# Side-chain requirements of a minibinder against a Roadblock/LAMTOR2 domain

The starting design was a helical minibinder of 80 residues, lying mainly along its fourth helix against a Roadblock/LAMTOR2 domain-containing protein from Saprolegniaceae. All structures and effects on binding described here were computational predictions, and none was measured.

Target sequence: MAVSSWDEASLPWAKFVEDLRVTGSHGPMFAGIIVFNPQGTVLHEEGWFNTTDAASKAALFAASTDDAMAISTIALGSDAFQVVRNDFGNLGAVGRHQRTGLLTQRSRIGVVATVIAWPHRLTTTWATMEAFGHRLRSAS

Starting binder sequence: SKEIENFIESLFEKELDDEEIKKAVQEFASRVSDEDSLSSIEKEGEKVYEKYAKGDDEKEDKFYFIKQLLEFYVFQFLQQ

Structure prediction before any mutation:
């Protein structure tokens, strides 16, 4: 079940989150979606993030807004994500234990982070997240 | 591929301290180059995964992580 703290009628985020609910030949592409405002407040969370503690979410937000981040691992839920790409805060990370990936896109109005799981591939999903991030930054 | 091979081996030796992982990384690195397509790199990653992931669930998860890590590291070079 999705947990949201916004009025669906008044926020562009509802439309952007709906764009992430793509379904491919293997079912839904993203096993989790979380949205932060620019201050790190959770505006929306679903799937993987429903069971993730607040400290882990705060650490994820901090990592995704730190252009000079040296941290190579993000503990999140039941996995640990090895960061392997950081494009000015837009992160790509590989889960160590559960065949997962973590991807983030940063914008002026907040940060969107997603988790993918097998059989979805990080390399192909990165392109989807890049395209999403471009639309997000262009519209905000 | 020698350049990519050296880079990958250096990076994984620092971060991963497992002889079987080192062998898998070396084998992958010997078969790919920065001029290969993404699909070719993913095919070689799958071959290494299938060779080393036999056994229990822990091995399968470990080498799936290694497969994704290797593919994504090399994918970064293709975009540069």
């Amino acid at each position: 079940m999705a947990v949201s703290s916004w009025d669906e009628a008044s926020l562009p985020w509802a439309k952007f989150v709906e764009d992430l609910r793509v379904t491919g030949s293997h079912g839904p592409m993203f096993a989790g979606i979380i949205v932060f405002n620019p201050q790190g407040t959770v505006l929306h969370e679903e799937g993987w993030f429903n069971t993730t503690d607040a400290a882990s979410k705060a650490a994820l937000f901090a990592a995704s807004t730190d252009d000079a981040m040296a941290i190579s691992t993000i503990a999140l839920g039941s996995d640990a994500f090895q960061v392997v790409r950081n494009d000015f805060g837009n992160l790509g990370a590989v889960g160590r234990h559960q065949r997962t990936g973590l991807l983030t896109q940063r914008s002026r109005i907040g940060v969107v982070a997603t988790v993918i799981a097998w059989p979805h591939r990080l390399t192909t999903t990165w392109a989807t997240m890049e395209a999403f991030g471009h639309r997000l930054r262009s519209a905000s | 591929s020698k350049e990519i091979e050296n880079f990958i081996e250096s990076l994984f030796e620092k971060e991963l301290d497992d002889e079987e992982i080192k062998k898998a990384v070396q084998e992958f690195a010997s078969r790919v180059s920065d001029e290969d397509s993404l699909s070719s790199i993913e095919k070689e990653g799958e071959k290494v995964y299938e060779k080393y992931a036999k056994g229990d669930d822990e091995k399968e998860d470990k080498f799936y992580f290694i497969k994704q890590l290797l593919e994504f590291y090399v994918f970064q070079f293709l975009q540069q």

The binder's Phe65, Gln68, Phe72 and Tyr73 rested on target strands bearing Val84 and Val94. To one side, its Glu60 and Asp61 paired with the target's loop residue Arg99. To the other, its Leu38, Glu42 and Phe75 met a target helix at Thr123. Each step made a single mutation in the template, the best design up to that point.

## 1. Histidine in place of Gln68

The binder's Gln68, in helix 4, lay against the target's Val94 and hydrogen-bonded to the backbone of Thr100. Histidine here was a probable impairment, and a large one. The variant could not be placed reliably on the target. A shorter, stiffer ring may have been unable to reach the backbone as glutamine's amide did.

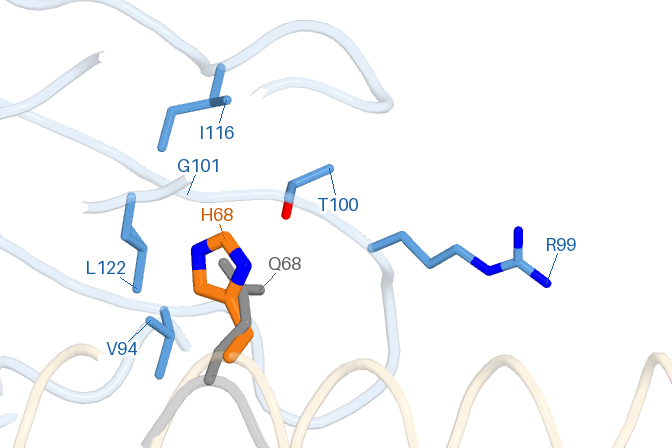
Histidine (orange) in place of Gln68 (gray), with target residues in blue, including Val94 and Thr100. In every panel, a dashed line is a polar contact in that particular model; the description keeps to bonds found in a majority of the models.

## 2. Glycine in place of Asp61

The binder's Asp61, early in helix 4, formed a salt bridge with the target's Arg99. With glycine, predicted affinity moved downward. No dependable pose emerged, perhaps because glycine both removed the charge and loosened the helix.

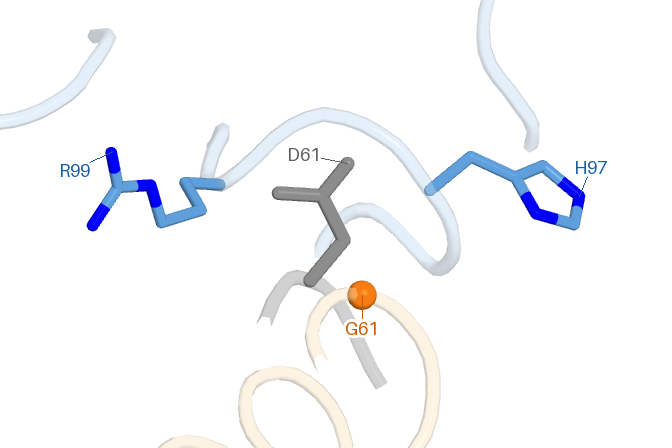
Glycine in place of Asp61, near the target's His97 and Arg99.

## 3. Aspartate in place of Tyr64

A turn further along, the binder's Tyr64 leaned on the target's Arg99 and Trp118. The aspartate variant's predicted affinity was much lower than the template's. Its placement was uncertain. Although aspartate can pair with arginine, it presumably could not replace the broad surface of an aromatic ring.

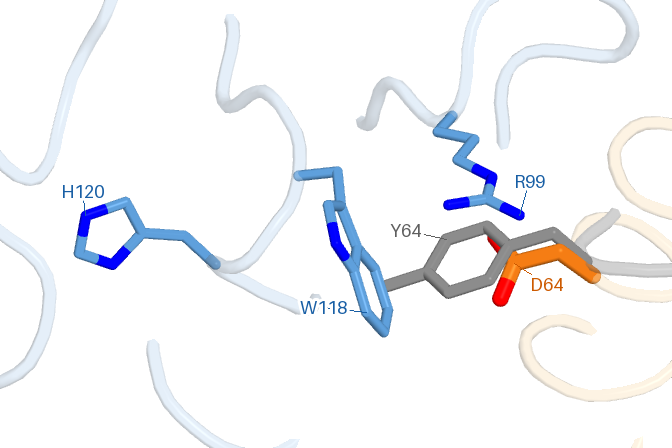
Aspartate in place of Tyr64, beside the target's Arg99, Trp118 and His120.

## 4. Serine in place of Phe75

Late in helix 4, the binder's Phe75 rested on the target's Thr123. One would expect the serine variant to bind much more tightly, and it became the template. Ser75 hydrogen-bonded to the target's Arg85, while the binder's Glu60 lost its salt bridge to Arg99. A small polar side chain seemed to suit this spot better than a bulky ring.

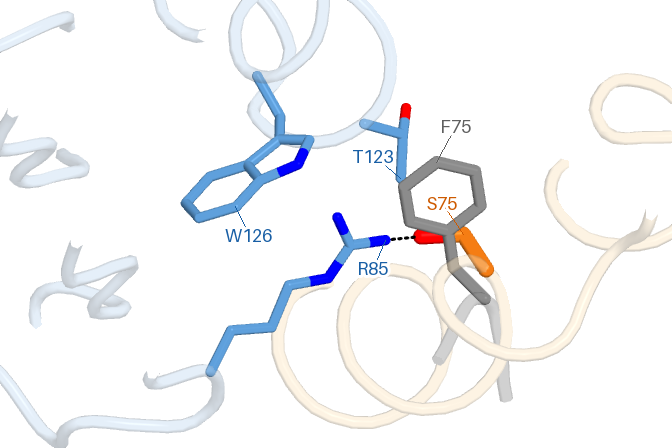
Serine in place of Phe75, with the target's Arg85, Thr123 and Trp126.

## 5. Lysine in place of Phe12

The binder's Phe12, in helix 1, only grazed the target's Arg96. Relative to the template, the lysine variant was predicted to bind better, and it was carried forward with Ser75.

Lys12 made no lasting contact with the target, but the pose shifted. The binder's Asp18, in helix 2, now lay against Gln82 and Arg96 and formed a salt bridge with the latter. Its Leu38 and Glu42 let go of Thr123, and its Phe72 left Gly92. The benefit therefore appeared to be indirect.

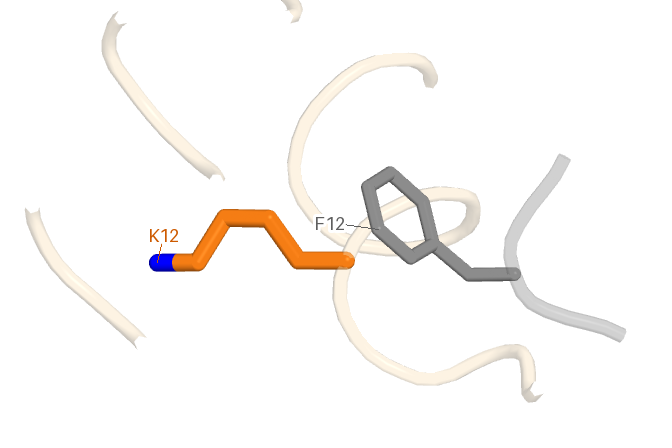
Lysine in place of Phe12, with the old binder laid onto the new pose and no target residue near enough to draw.

## 6. Phenylalanine in place of Ser75

In the shifted pose, the binder's Ser75 just brushed the target's Thr123. Restoring phenylalanine was a probable impairment of large size. The ring packed against Thr123 and Trp126, but the binder lost the salt bridge from Glu71 to Arg121 and the hydrogen bond from Gln76 to Arg85. Bulk here plausibly kept neighbouring polar groups from their partners.

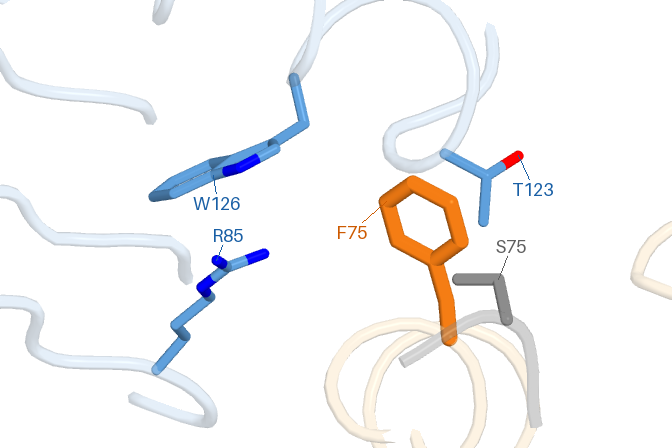
Phenylalanine in place of Ser75, with the target's Arg85, Thr123 and Trp126.

## 7. Serine in place of Glu71

The binder's Glu71, in helix 4, was paired with Arg121 on a target loop. With serine, modelled affinity fell sharply. No trustworthy pose was found. Serine probably lacked both the charge and the reach to hold the arginine.

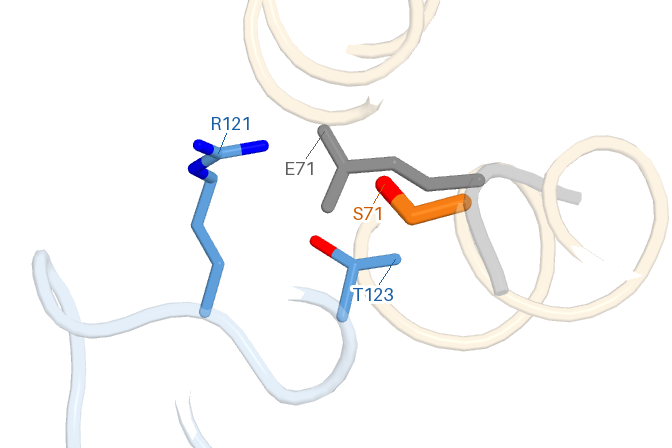
Serine in place of Glu71, laid onto the earlier pose near the target's Arg121 and Thr123.

## 8. Isoleucine in place of Tyr73

The binder's Tyr73, in helix 4, covered the target's Val84. The isoleucine variant's computed affinity was far below the template's. Ile73 still touched Val84, but the binder's Asp18 lost Gln82 and Arg96. Hydrophobic contact with the valine was apparently not all that tyrosine supplied.

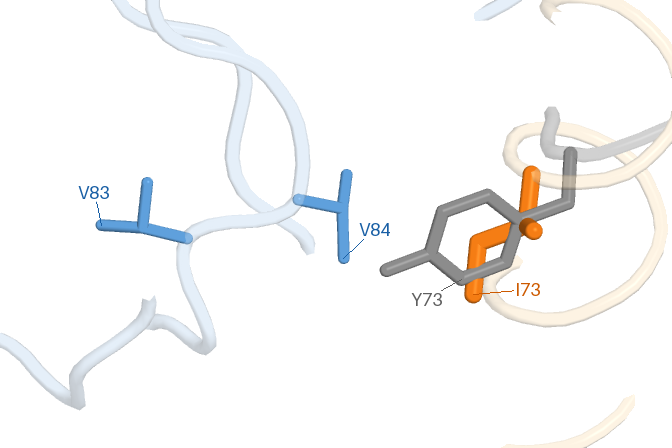
Isoleucine in place of Tyr73, beside the target's Val83 and Val84.

## 9. Asparagine in place of Asp61

The binder's Asp61 now lay against the target's His97 as well as pairing with Arg99. One would expect the asparagine variant to bind much more weakly. It had no well-defined position on the target. Since asparagine is nearly the same size as aspartate, the missing charge was the likeliest cause.

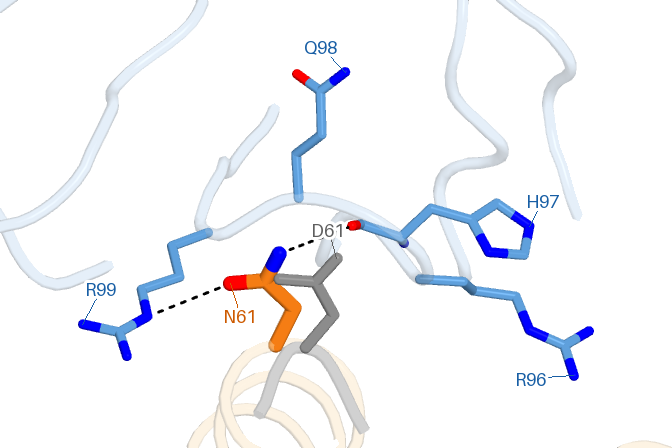
Asparagine in place of Asp61, near the target's Arg96, His97 and Arg99.

## 10. Leucine in place of Phe65

The binder's Phe65, in helix 4, spanned the target's Gln82, Val94, Gly95 and Arg96. The leucine variant was expected to bind far worse than the template. Leu65 reached only Arg96, and the binder's Gln68 lost its bond to the Thr100 backbone, although Asp61 gained one to His97. The strand surface left open by Gly95 seemed to need a wide, flat ring.

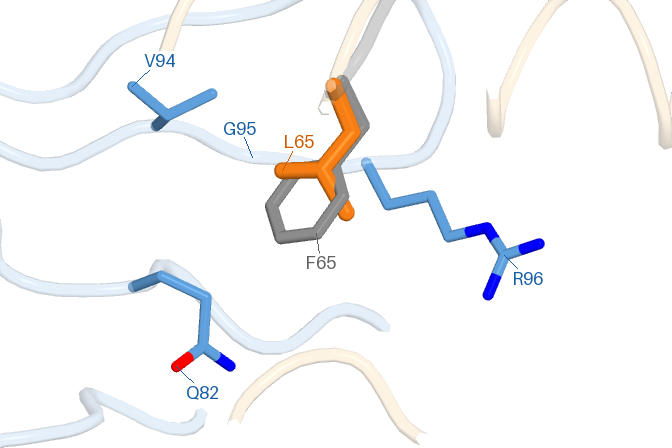
Leucine in place of Phe65, with the target's Gln82, Val94, Gly95 and Arg96.

## 11. Asparagine in place of Glu71

The binder's Glu71 still held its salt bridge to the target's Arg121. Asparagine was predicted to be a severe impairment. As with serine, the pose was unresolved. Both replacements were shorter and neutral, so the contributions of length and charge could not be separated.

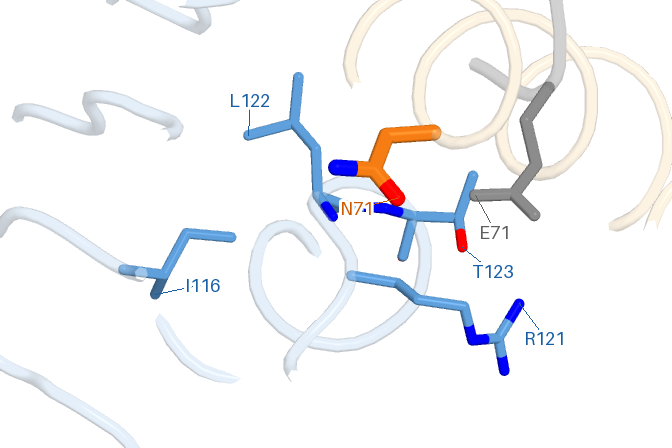
Asparagine in place of Glu71, laid onto the earlier pose near the target's Arg121, Leu122 and Thr123.

## 12. Isoleucine in place of Glu46

The binder's Glu46, in helix 3, had no persistent partner on the target. With isoleucine, predicted affinity dropped steeply. The variant could not be positioned with confidence, and the contacts did not explain why. A branched hydrophobic residue may have disturbed the binder's own helix.

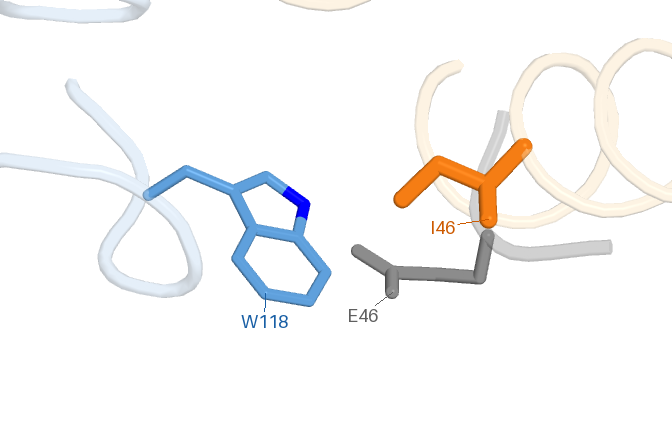
Isoleucine in place of Glu46, laid onto the earlier pose near the target's Trp118.

## 13. Arginine in place of Lys22

The binder's Lys22, in helix 2, lay on the target's Gln82 and hydrogen-bonded to it and to the backbones of Ser72 and Val83. The arginine variant's predicted affinity was about the same, and the template was kept. Arg22 retained Gln82 and added packing on Val84 but gave up the backbone bonds, and the binder's Glu19 lost its bond to Ser72. These changes may have roughly cancelled.

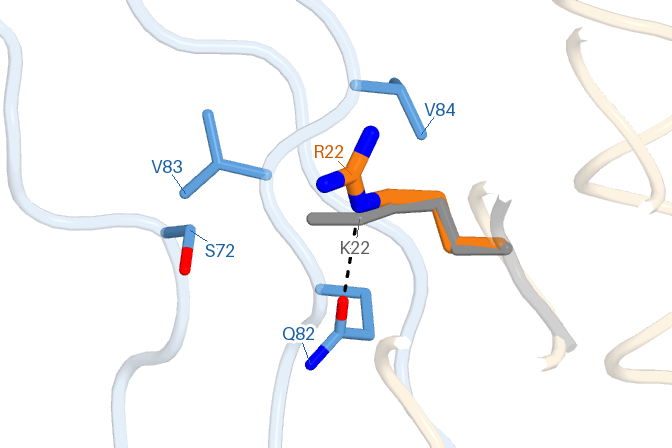
Arginine in place of Lys22, with the target's Ser72, Gln82, Val83 and Val84.

## 14. Serine in place of Asp61

In the template, the binder's Asp61 engaged the target's His97 and Arg99. One would expect the serine variant to bind far more weakly. Ser61 kept His97 but not the salt bridge, and the pose moved. The binder's Asp18 lost its contacts, Glu15 paired with Arg96 instead, and Leu38 and Glu42 returned to Thr123. Every replacement tried at position 61 was neutral and ranked lower, which suggested that its charge mattered.

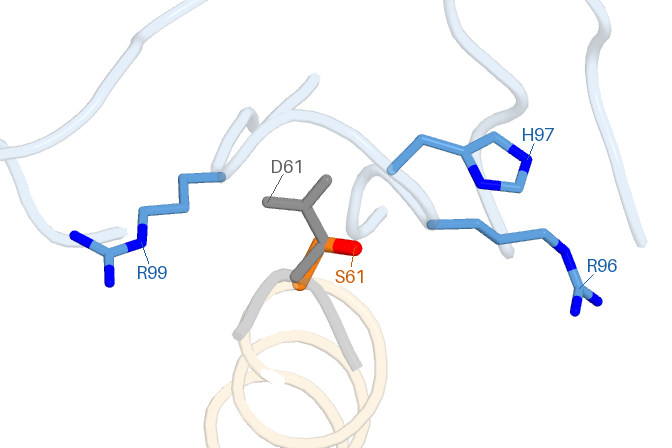
Serine in place of Asp61, near the target's Arg96, His97 and Arg99.

## 15. Valine in place of Tyr49

The binder's Tyr49, in helix 3, pressed against the target's Arg99 and Trp118. Relative to the template, the valine variant was predicted to bind much worse. Val49 made no stable contact, presumably being too short. The binder settled differently, with Leu38 and Glu42 on Thr123 and Leu69 on Gln82, while its Asp18 was released.

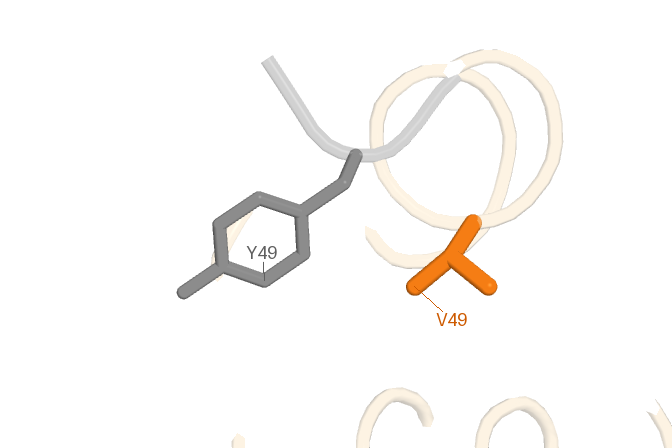
Valine in place of Tyr49, with the old binder laid onto the new pose and no target residue near enough to draw.

## 16. Phenylalanine in place of Tyr73

This mutation removed only the hydroxyl from the binder's Tyr73, which lay on the target's Val84. It was a probable impairment, and a major one. The ring stayed on Val84, but the pose shifted much as in step 15, again costing the binder's Asp18 its partners. Because isoleucine did likewise to Asp18, the hydroxyl may have helped to hold helix 2 in position, though no target contact showed how.

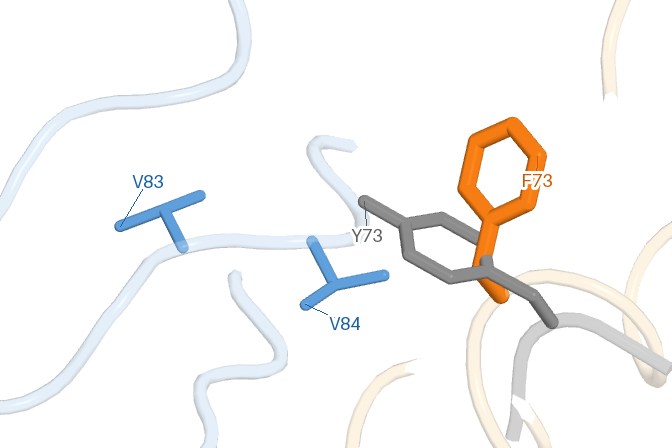
Phenylalanine in place of Tyr73, beside the target's Val83 and Val84.

## 17. Glutamine in place of Lys22

The binder's Lys22 was bonded to the target's Gln82 and to the backbones of Ser72 and Val83. With glutamine, predicted affinity moved upward, and the variant became the template.

Gln22 kept the bonds to Gln82 and Val83. The binder's Asp61 gained a hydrogen bond to His97, although its Lys62 left Arg96, Phe72 left Trp126, and Lys67 came close to the like-charged Arg99. A neutral amide, able both to donate and to accept hydrogen bonds, may have suited this arginine-rich face better than either lysine or arginine.

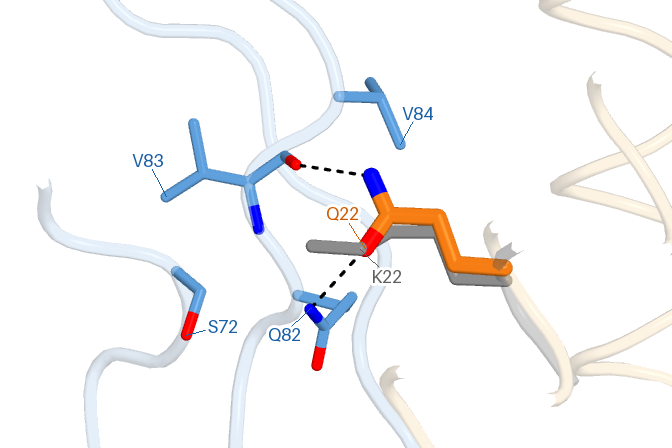
Glutamine in place of Lys22, with the target's Ser72, Gln82, Val83 and Val84.

## The final design and what the target favored

The best design carried lysine in place of Phe12, glutamine in place of Lys22 and serine in place of Phe75. It was predicted to bind far better than the starting design, through a confidently modelled interface.

Final binder sequence: SKEIENFIESLKEKELDDEEIQKAVQEFASRVSDEDSLSSIEKEGEKVYEKYAKGDDEKEDKFYFIKQLLEFYVSQFLQQ

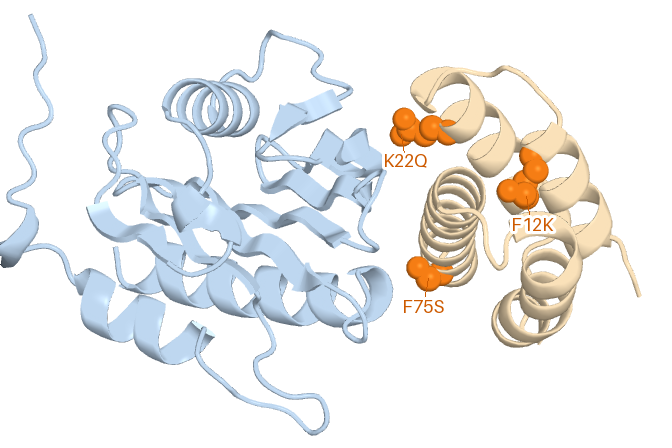
The final complex, with the target in pale blue, the binder in pale orange and the side chains that differ from the start as orange spheres.

The predictions favored a binder whose helix 4 covered the target's strands, with phenylalanine at 65 over Gln82 and Val94, tyrosine at 73 on Val84, and glutamine at 68 reaching the Thr100 backbone. The binder's Phe72 also sat centrally, on Val84, Arg85, Leu122 and Thr123, but was never varied.

Around this core, they favored acids facing the target's basic loops: Glu71 for Arg121, Asp61 for the His97–Arg99 loop and, on indirect evidence, Asp18 for Arg96. Tyrosines at binder positions 49 and 64 were preferred near Arg99, as were a small polar residue at 75, a neutral amide at 22 and lysine over phenylalanine at 12.

They argued against neutralizing Asp61 or Glu71, shrinking the aromatics at 49, 64, 65 or 73, and putting a bulky ring at 75. Nor was extra contact with the target's Thr123 worth losing polar pairings elsewhere. Even a residue with no steady target contact, such as the binder's Glu46, was not predicted to be freely replaceable.